# Interface substitutions in a minibinder against a GRAM domain-containing protein

The target was a GRAM domain-containing protein from the TACK group.

Target sequence: MKRVLERNEQVLIEDEAEYIGGHSKVLESSKGVLVLTNKKLVFERIVGSVRHRRPEIIFIINLTNAKELKLGEPGRLAKPVITVVYEAEDRKLEQPSFAISSRERWISALETVKIGGFVP

Starting binder sequence: SLEEIIEEYFEDMFEDIDPAYLTRYAYYAKYYLTDDLGLSEKEAKKIVKKYINEYAKENGLELFEFNQ

The two are predicted to dock like this:
Amino acid sequence: MKRVLERNEQVLIEDEAEYIGGHSKVLESSKGVLVLTNKKLVFERIVGSVRHRRPEIIFIINLTNAKELKLGEPGRLAKPVITVVYEAEDRKLEQPSFAISSRERWISALETVKIGGFVP
Amino acid sequence: SLEEIIEEYFEDMFEDIDPAYLTRYAYYAKYYLTDDLGLSEKEAKKIVKKYINEYAKENGLELFEFNQ
């Protein structure tokens, strides 16, 4: 169960991740996969029964709606965190945050897209 | 057996997989091994790399690595 890429859409990075909060309408944290393409940031969580796990798409964020992407420095024992500030369909700004595994790989991928407000 | 369960999981995965999404399915497999089967993170990653990279080699794909 996978999202079909658009004609000119390419995956830049995929990483195991945890949604840790920050969206006013998605209160529950969850483990999943964070995917950056040249067009979108997508978070999929793992759902399903004990015998058959599958992805469920929780966030699809068009990069054109992203106002800022913050990649924090981790503490010594903490994972790095990405926070994206974006304009949701209701025109409110939302700020979901995701714990990721590798700050350096995400920096490299993010430099290939031109998001206004990306701050390393 | 646990080994047979793991083999069946990867066989089922590879039957339906789109090779363009191999990395994403590697992460799903890791979560299955740790969360459903109770393996340690280290054991799960070792097993996932084994099966995913065997498939990658057979299909001429880039080898998979975990980011950490």

All structures and outcomes described here were computed rather than measured, and real binding may differ.

## Helix 2 and the target's strands

The first mutant combined Asp18Glu, Tyr28Phe and Tyr31Asp, and its predicted binding was far weaker than that of the starting design. In binder helix 2, Tyr28 had hydrogen-bonded to target Glu44, while Tyr31 had rested against target Lys31, Gly32 and Ile46. The mutant could not be placed reliably on the target. Losing a hydroxyl and trading a ring for a short carboxylate may both have been costly.

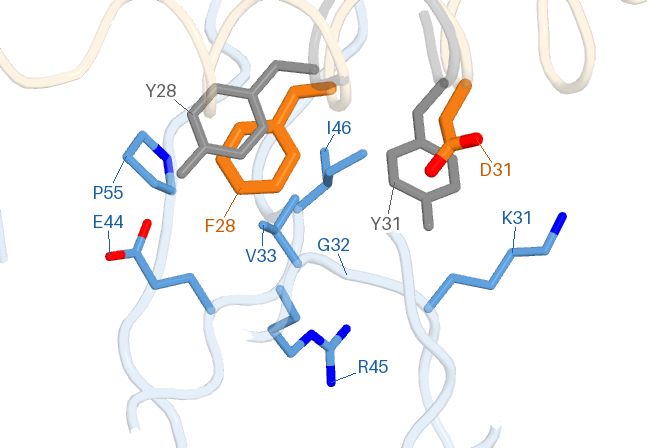
Tyr28Phe and Tyr31Asp near target Lys31, Gly32, Glu44 and Ile46, with old side chains in gray, new ones in orange and target residues in blue. In every panel, a dashed line is a polar contact in that particular model; the description keeps to bonds found in a majority of the models.

With Lys30Leu, Tyr32Phe and Glu41Gly, predicted affinity fell. Binder Lys30 had formed a salt bridge with target Glu16, and binder Tyr32 had only grazed target Val50 and Arg53. The new arrangement was uncertain, but losing the salt bridge may have outweighed any relief of repulsion between binder Glu41 and target Glu16.

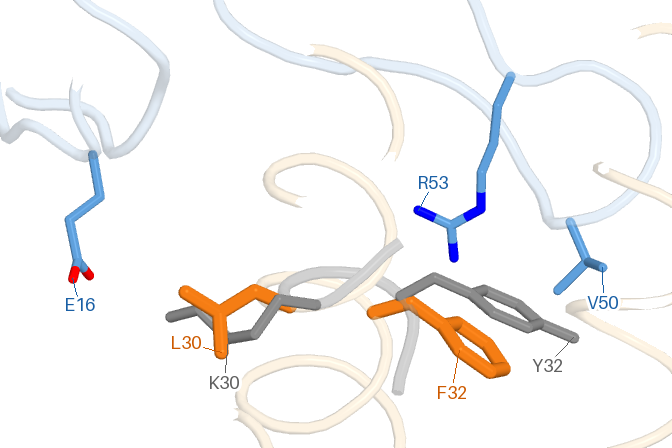
Tyr32Phe and Lys30Leu with target Glu16, Val50 and Arg53.

Asp18Gln, Tyr27Phe and Asp36Phe lowered computed binding, so the starting design was kept. Binder Tyr27 had hydrogen-bonded to the backbone of target Glu14, and binder Asp36 had paired with target Arg53. Phenylalanine can supply neither interaction, a plausible explanation although no dependable complex emerged.

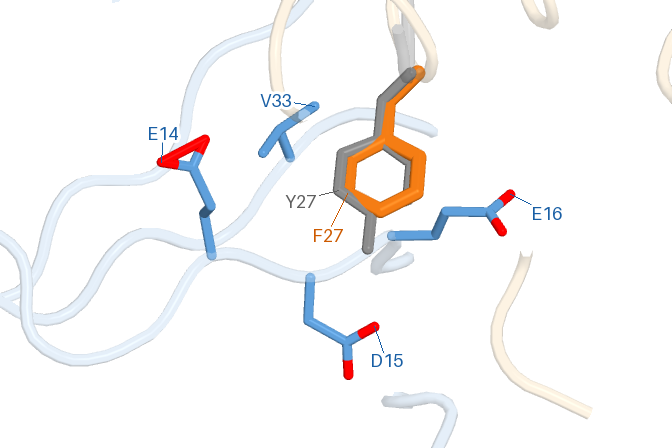
Tyr27Phe beside target Glu14, Asp15, Glu16 and Val33.

The mutant carrying Ala20Ser, Arg24Leu and Tyr31Gln had stronger predicted binding and became the best design so far. Binder Arg24 had formed salt bridges with target Glu14 and Glu44, whereas Leu24 nestled among target Val33, Glu44, Arg45, Ile46 and Pro55. In the preceding binder loop, Ser20 gained hydrogen bonds to target Arg3. Binder Gln31 gave up contact with target Gly32 and Ile46 but hydrogen-bonded to target Glu16. The binder also shifted, bringing its Tyr9 and Met13 against target Arg53. Leucine may have suited the partly nonpolar patch better than arginine, although no substitution was tested alone.

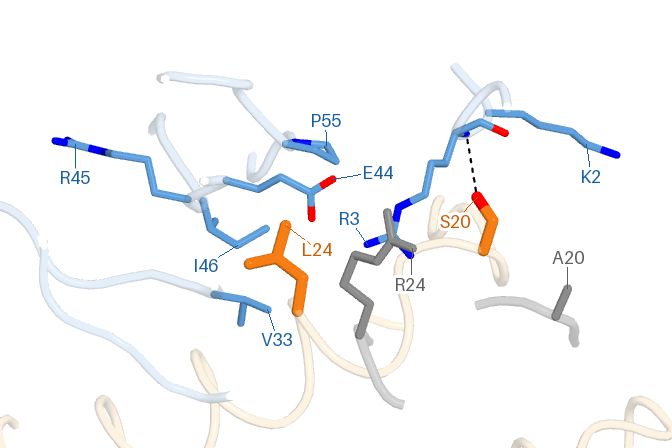
Arg24Leu and Ala20Ser with target Arg3, Val33, Glu44, Ile46 and Pro55.

## Helix 1 and the target loop around Arg53

Glu7Lys, Tyr9Phe and Lys45Arg left predicted affinity essentially unchanged and were not carried forward. Binder positions 7 and 45 had no persistent target contact before or after. Binder Phe9 lost the tyrosine's hydrogen bond to target Arg53 and only brushed that residue, suggesting that the bond contributed little.

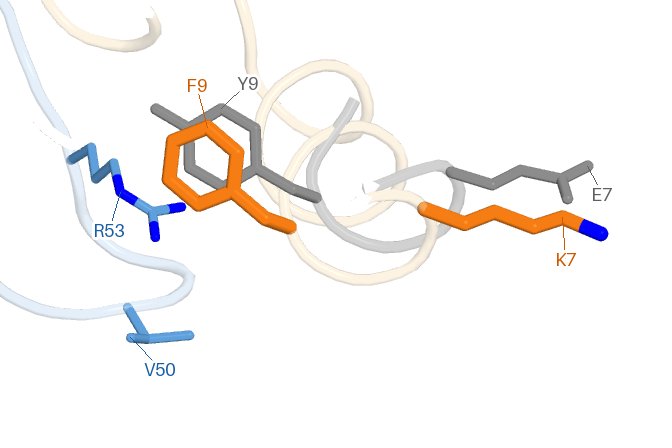
Tyr9Phe and Glu7Lys, shown with target Val50 and Arg53.

## The central patch and the flanking loops

Computed binding went down sharply with Tyr21Gly, Tyr27Trp and Tyr28Phe. Binder Tyr21 had lain against target Lys2, Arg3, Glu44 and Pro55, binder Tyr27 against target Glu16 and Val33, and binder Tyr28 against target Ile46 and Arg53. Glycine would remove the first set of contacts and could loosen the loop, but without a well-defined complex the loss could not be apportioned.

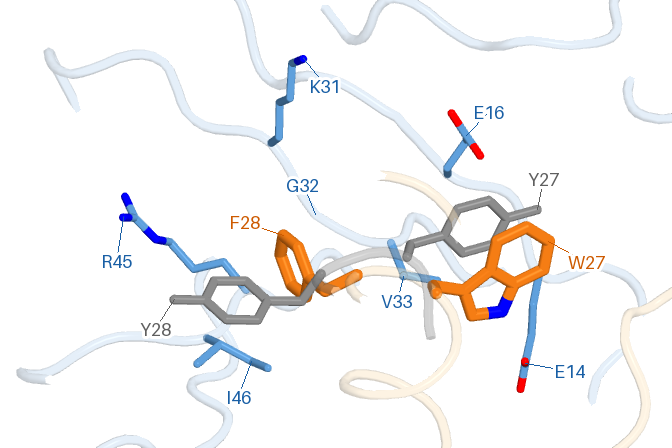
Tyr28Phe and Tyr27Trp near target Glu16, Val33 and Ile46.

Asp12Gly, Leu24Ala and Asn67Glu made predicted binding much weaker and left the binder's position unresolved. Alanine was probably too small to fill the space occupied by binder Leu24. Near the binder's C terminus, Asn67 had hydrogen-bonded to target Asp15, Arg105 and the Glu14 backbone, and a glutamate there may have been repelled by the acidic residues.

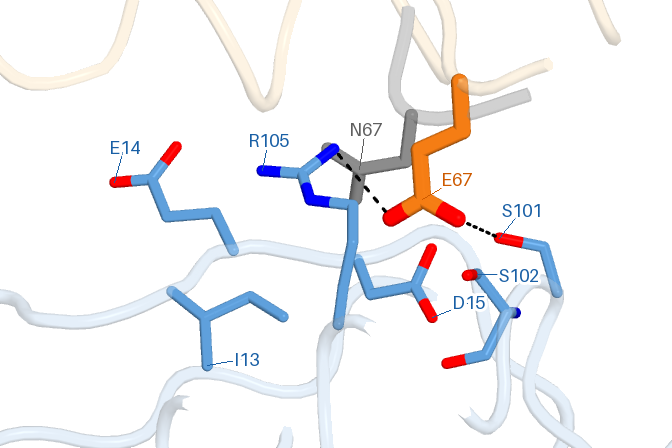
Asn67Glu with target Glu14, Asp15 and Arg105.

For Tyr21Asn, Leu24Gln and Tyr28Ala, predicted affinity fell steeply. The three original side chains had together covered target Val33, Ile46 and Pro55. No reliable binding mode was found, and the smaller or more polar replacements presumably covered this nonpolar surface poorly.

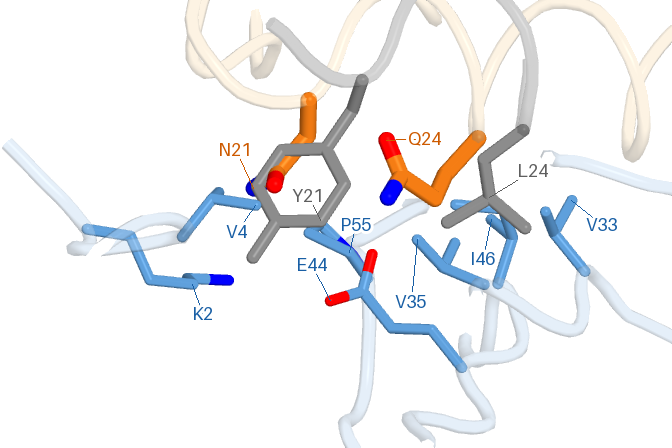
Leu24Gln and Tyr21Asn near target Lys2, Val33, Ile46 and Pro55.

A mutant with Asp18Leu, Tyr21Glu and Gln68Phe, all in binder loops, showed a large drop in computed binding. Binder Asp18 had hydrogen-bonded to the backbone of target Arg3, and binder Gln68 had touched target Ser101. The new contacts could not be established, but binder Glu21 may have put a negative charge near target Glu44 where a ring had packed.

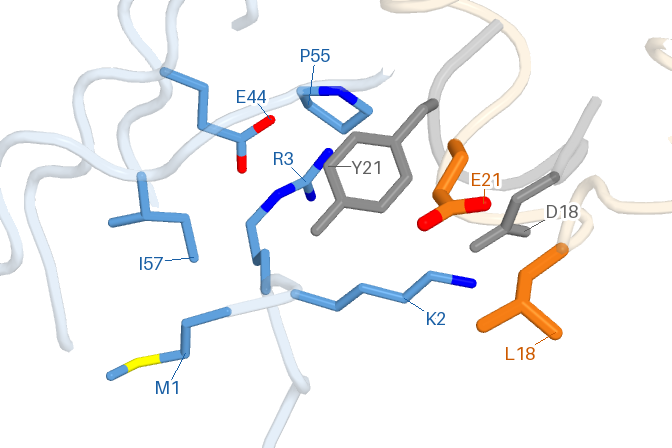
Tyr21Glu and Asp18Leu with target Lys2, Arg3, Glu44 and Pro55.

After Asp12Trp, Ser20Gln and Tyr27Arg, predicted binding was far weaker, with no settled placement of the binder. Binder Asp12 had only skimmed target Arg51 and Arg53. Larger residues there and at binder position 20, beside target Arg3, may have crowded the interface. Binder Arg27 could in principle pair with target Glu16, but offered no ring to cover target Val33.

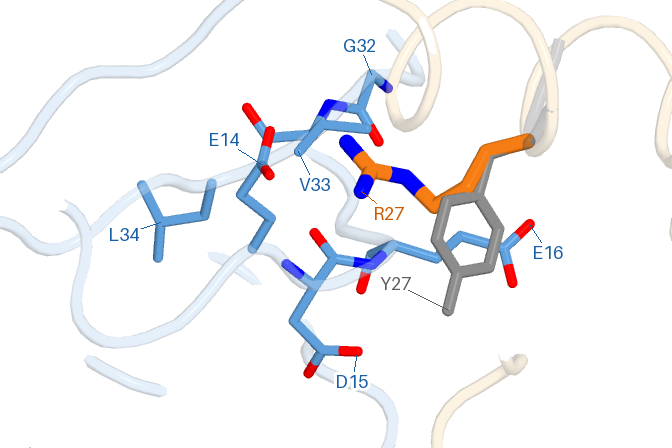
Tyr27Arg, overlaid on the earlier design's pose, near target Glu14, Asp15, Glu16 and Val33.

Asp18Asn, Leu24Phe and Gln68Glu reduced predicted affinity greatly. The complex was too uncertain to interpret, but a rigid ring may not have fitted where binder Leu24 sat between target Val33, Ile46 and Pro55. The altered charges near target Lys2 and Ser101 could also have contributed.

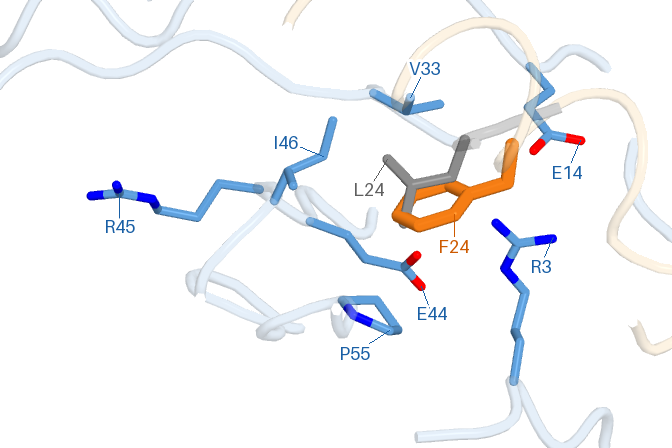
Leu24Phe among target Val33, Glu44, Arg45, Ile46 and Pro55.

## The strand surface around target Glu16 and Lys31

With Tyr9Phe, Thr23Val and Gln31Phe, predicted affinity rose markedly, and this mutant became the best design so far. Binder Phe31 replaced the glutamine's hydrogen bond to target Glu16 with packing across target Glu16, Lys31 and Gly32. Because glycine has no side chain, this surface may have welcomed a flat ring. Binder Val23 stayed against target Glu14 without threonine's hydrogen bond, and binder Tyr27 and Tyr28 gained hydrogen bonds to target Asp15 and Arg53, respectively. Tyr9Phe had appeared earlier in a neutral mutant, which pointed to positions 23 and 31 without separating them.

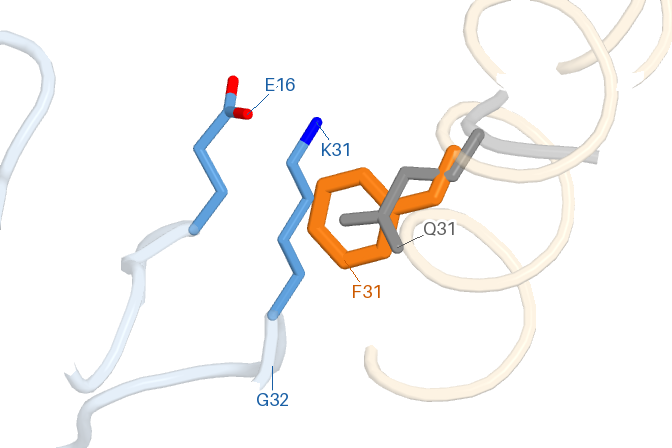
Gln31Phe beside target Glu16, Lys31 and Gly32.

Phe14Leu, Tyr27Trp and Leu61Glu strengthened predicted binding, and all three were carried forward. Like the tyrosine, binder Trp27 lay on target Glu16 and Val33, though it lacked the hydrogen bond to target Asp15. Binder positions 14 and 61 made no lasting target contact, while binder Phe9 and Met13 settled against target Arg53. The broader ring may have helped, but the contacts did not single out a cause. The earlier loss involving Tyr27Trp probably reflected its accompanying substitutions or the different background.

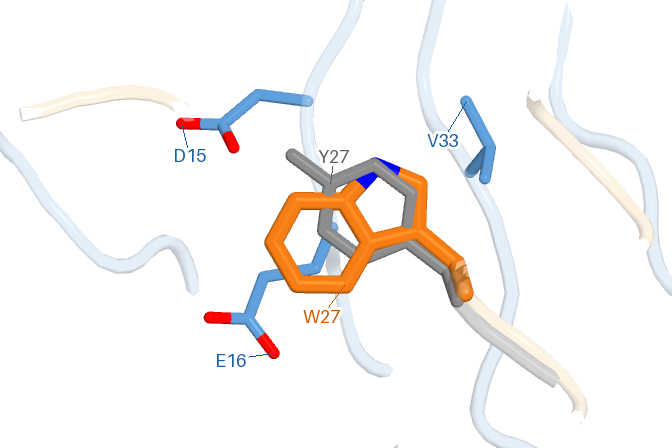
Tyr27Trp with target Asp15, Glu16 and Val33.

When Asp12Tyr, Phe31Arg and Gln68Met were introduced, computed binding went down substantially. Binder Tyr12 still touched target Val50 and Arg51, but lost the aspartate's salt bridge to target Arg53 and hydrogen bond to the target Arg51 backbone. Binder Arg31 gained a salt bridge with target Glu16, and binder Met68 leaned on target Arg105 in place of a backbone hydrogen bond. The new charge pair apparently did not make up for the combined losses, which included the ring at position 31.

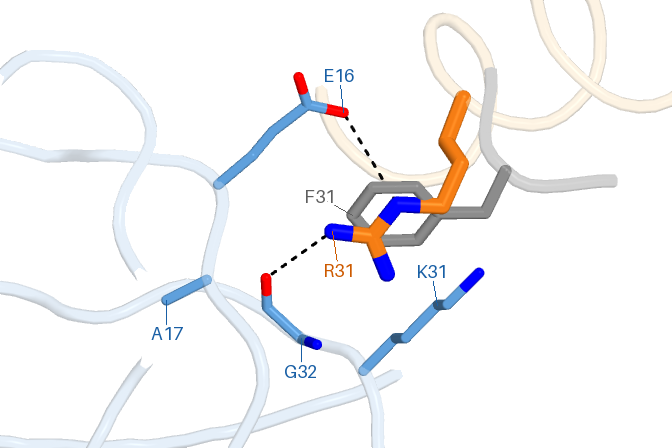
Phe31Arg near target Glu16, Ala17, Lys31 and Gly32.

## The target's Val50 to Pro55 segment and the binder's tail

The combination of Tyr25Asn, Glu61Tyr and Gln68Tyr gave much weaker predicted binding. Binder Tyr25 had covered target Ile46 and Pro55; Asn25 kept the former contact and hydrogen-bonded to target Arg53, which lost its salt bridge with binder Asp12. Binder Tyr61 had no stable target contact, while binder Tyr68 formed hydrogen bonds to target Glu16 and Ser101. Reduced nonpolar packing and the rearrangement around target Arg53 may have outweighed these additions.

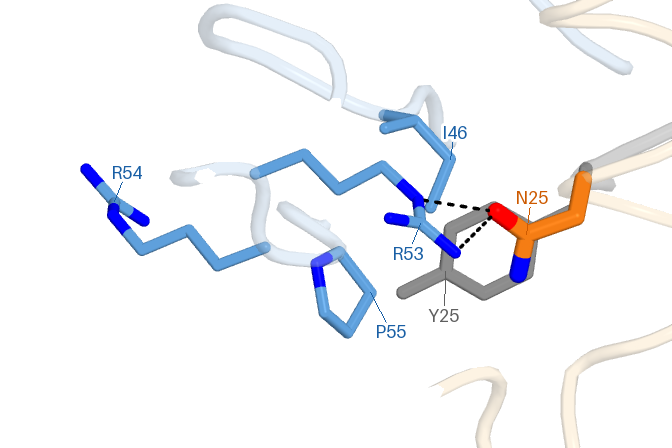
Tyr25Asn with target Ile46, Arg53, Arg54 and Pro55.

Phe9Tyr, Asp12Glu and Glu62Asp caused a large fall in predicted affinity, and the binder found no clear position. Binder Phe9 and Asp12 had both engaged target Arg53, whereas binder Glu62 had scarcely reached target Lys2. Since tyrosine had been tolerated at position 9 earlier, the extra length of Glu12 was a plausible but unproven cause.

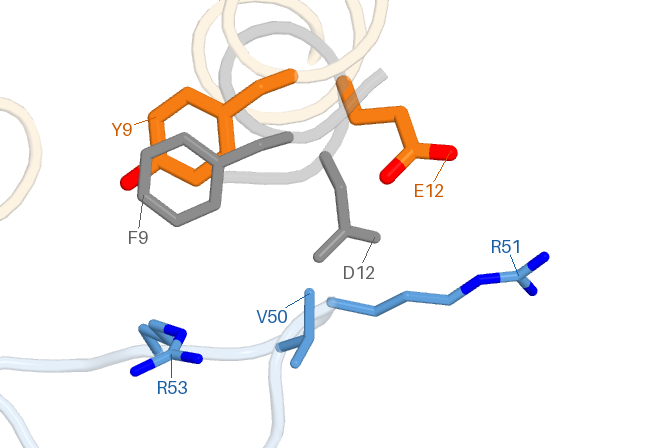
Asp12Glu and Phe9Tyr beside target Val50, Arg51 and Arg53.

## The interface as a whole

The best design overall carried Tyr9Phe, Phe14Leu, Ala20Ser, Thr23Val, Arg24Leu, Tyr27Trp, Tyr31Phe and Leu61Glu, and its predicted binding was far stronger than at the start.

Final binder sequence: SLEEIIEEFFEDMLEDIDPSYLVLYAWYAKFYLTDDLGLSEKEAKKIVKKYINEYAKENGEELFEFNQ

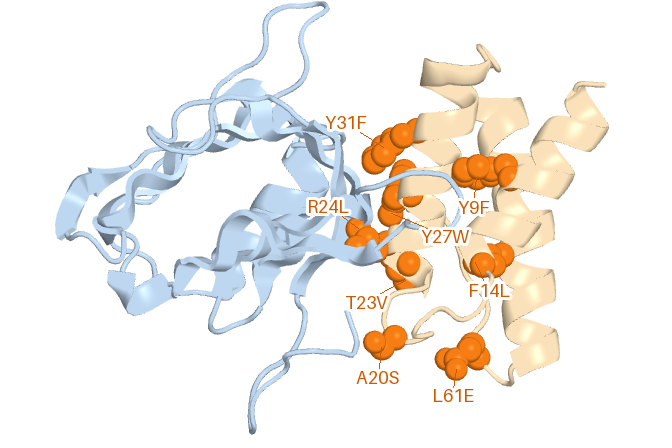
The final complex, with the target in pale blue, the binder in pale orange and side chains that differ from the start as orange spheres.

Because substitutions came in groups, the preferences of single positions remained inferences. The predictions favored a nonpolar and aromatic face on binder helix 2, with Leu24, Tyr25 and Tyr28 covering target Val33, Ile46 and Pro55. Beside them, binder Trp27 and Phe31 supplied flat rings for the strand surface around target Glu16 and Gly32, while binder Ser20 and Tyr21 met target Arg3. Around this center, the favored design kept matched polar partners: binder Asp12, Lys30 and Asp35 paired with target Arg53, Glu16 and Lys31, respectively, and binder Asn67 hydrogen-bonded to target Glu14 and Asp15.

The predictions disfavored mutants that put alanine, glutamine or phenylalanine at binder position 24, removed the rings at 21, 25, 27 or 28, placed a charge at 31, or replaced Asp12, even with glutamate. Overall, they appeared to favor well-fitted packing on the target's strands over additional salt bridges or hydrogen bonds gained at its expense.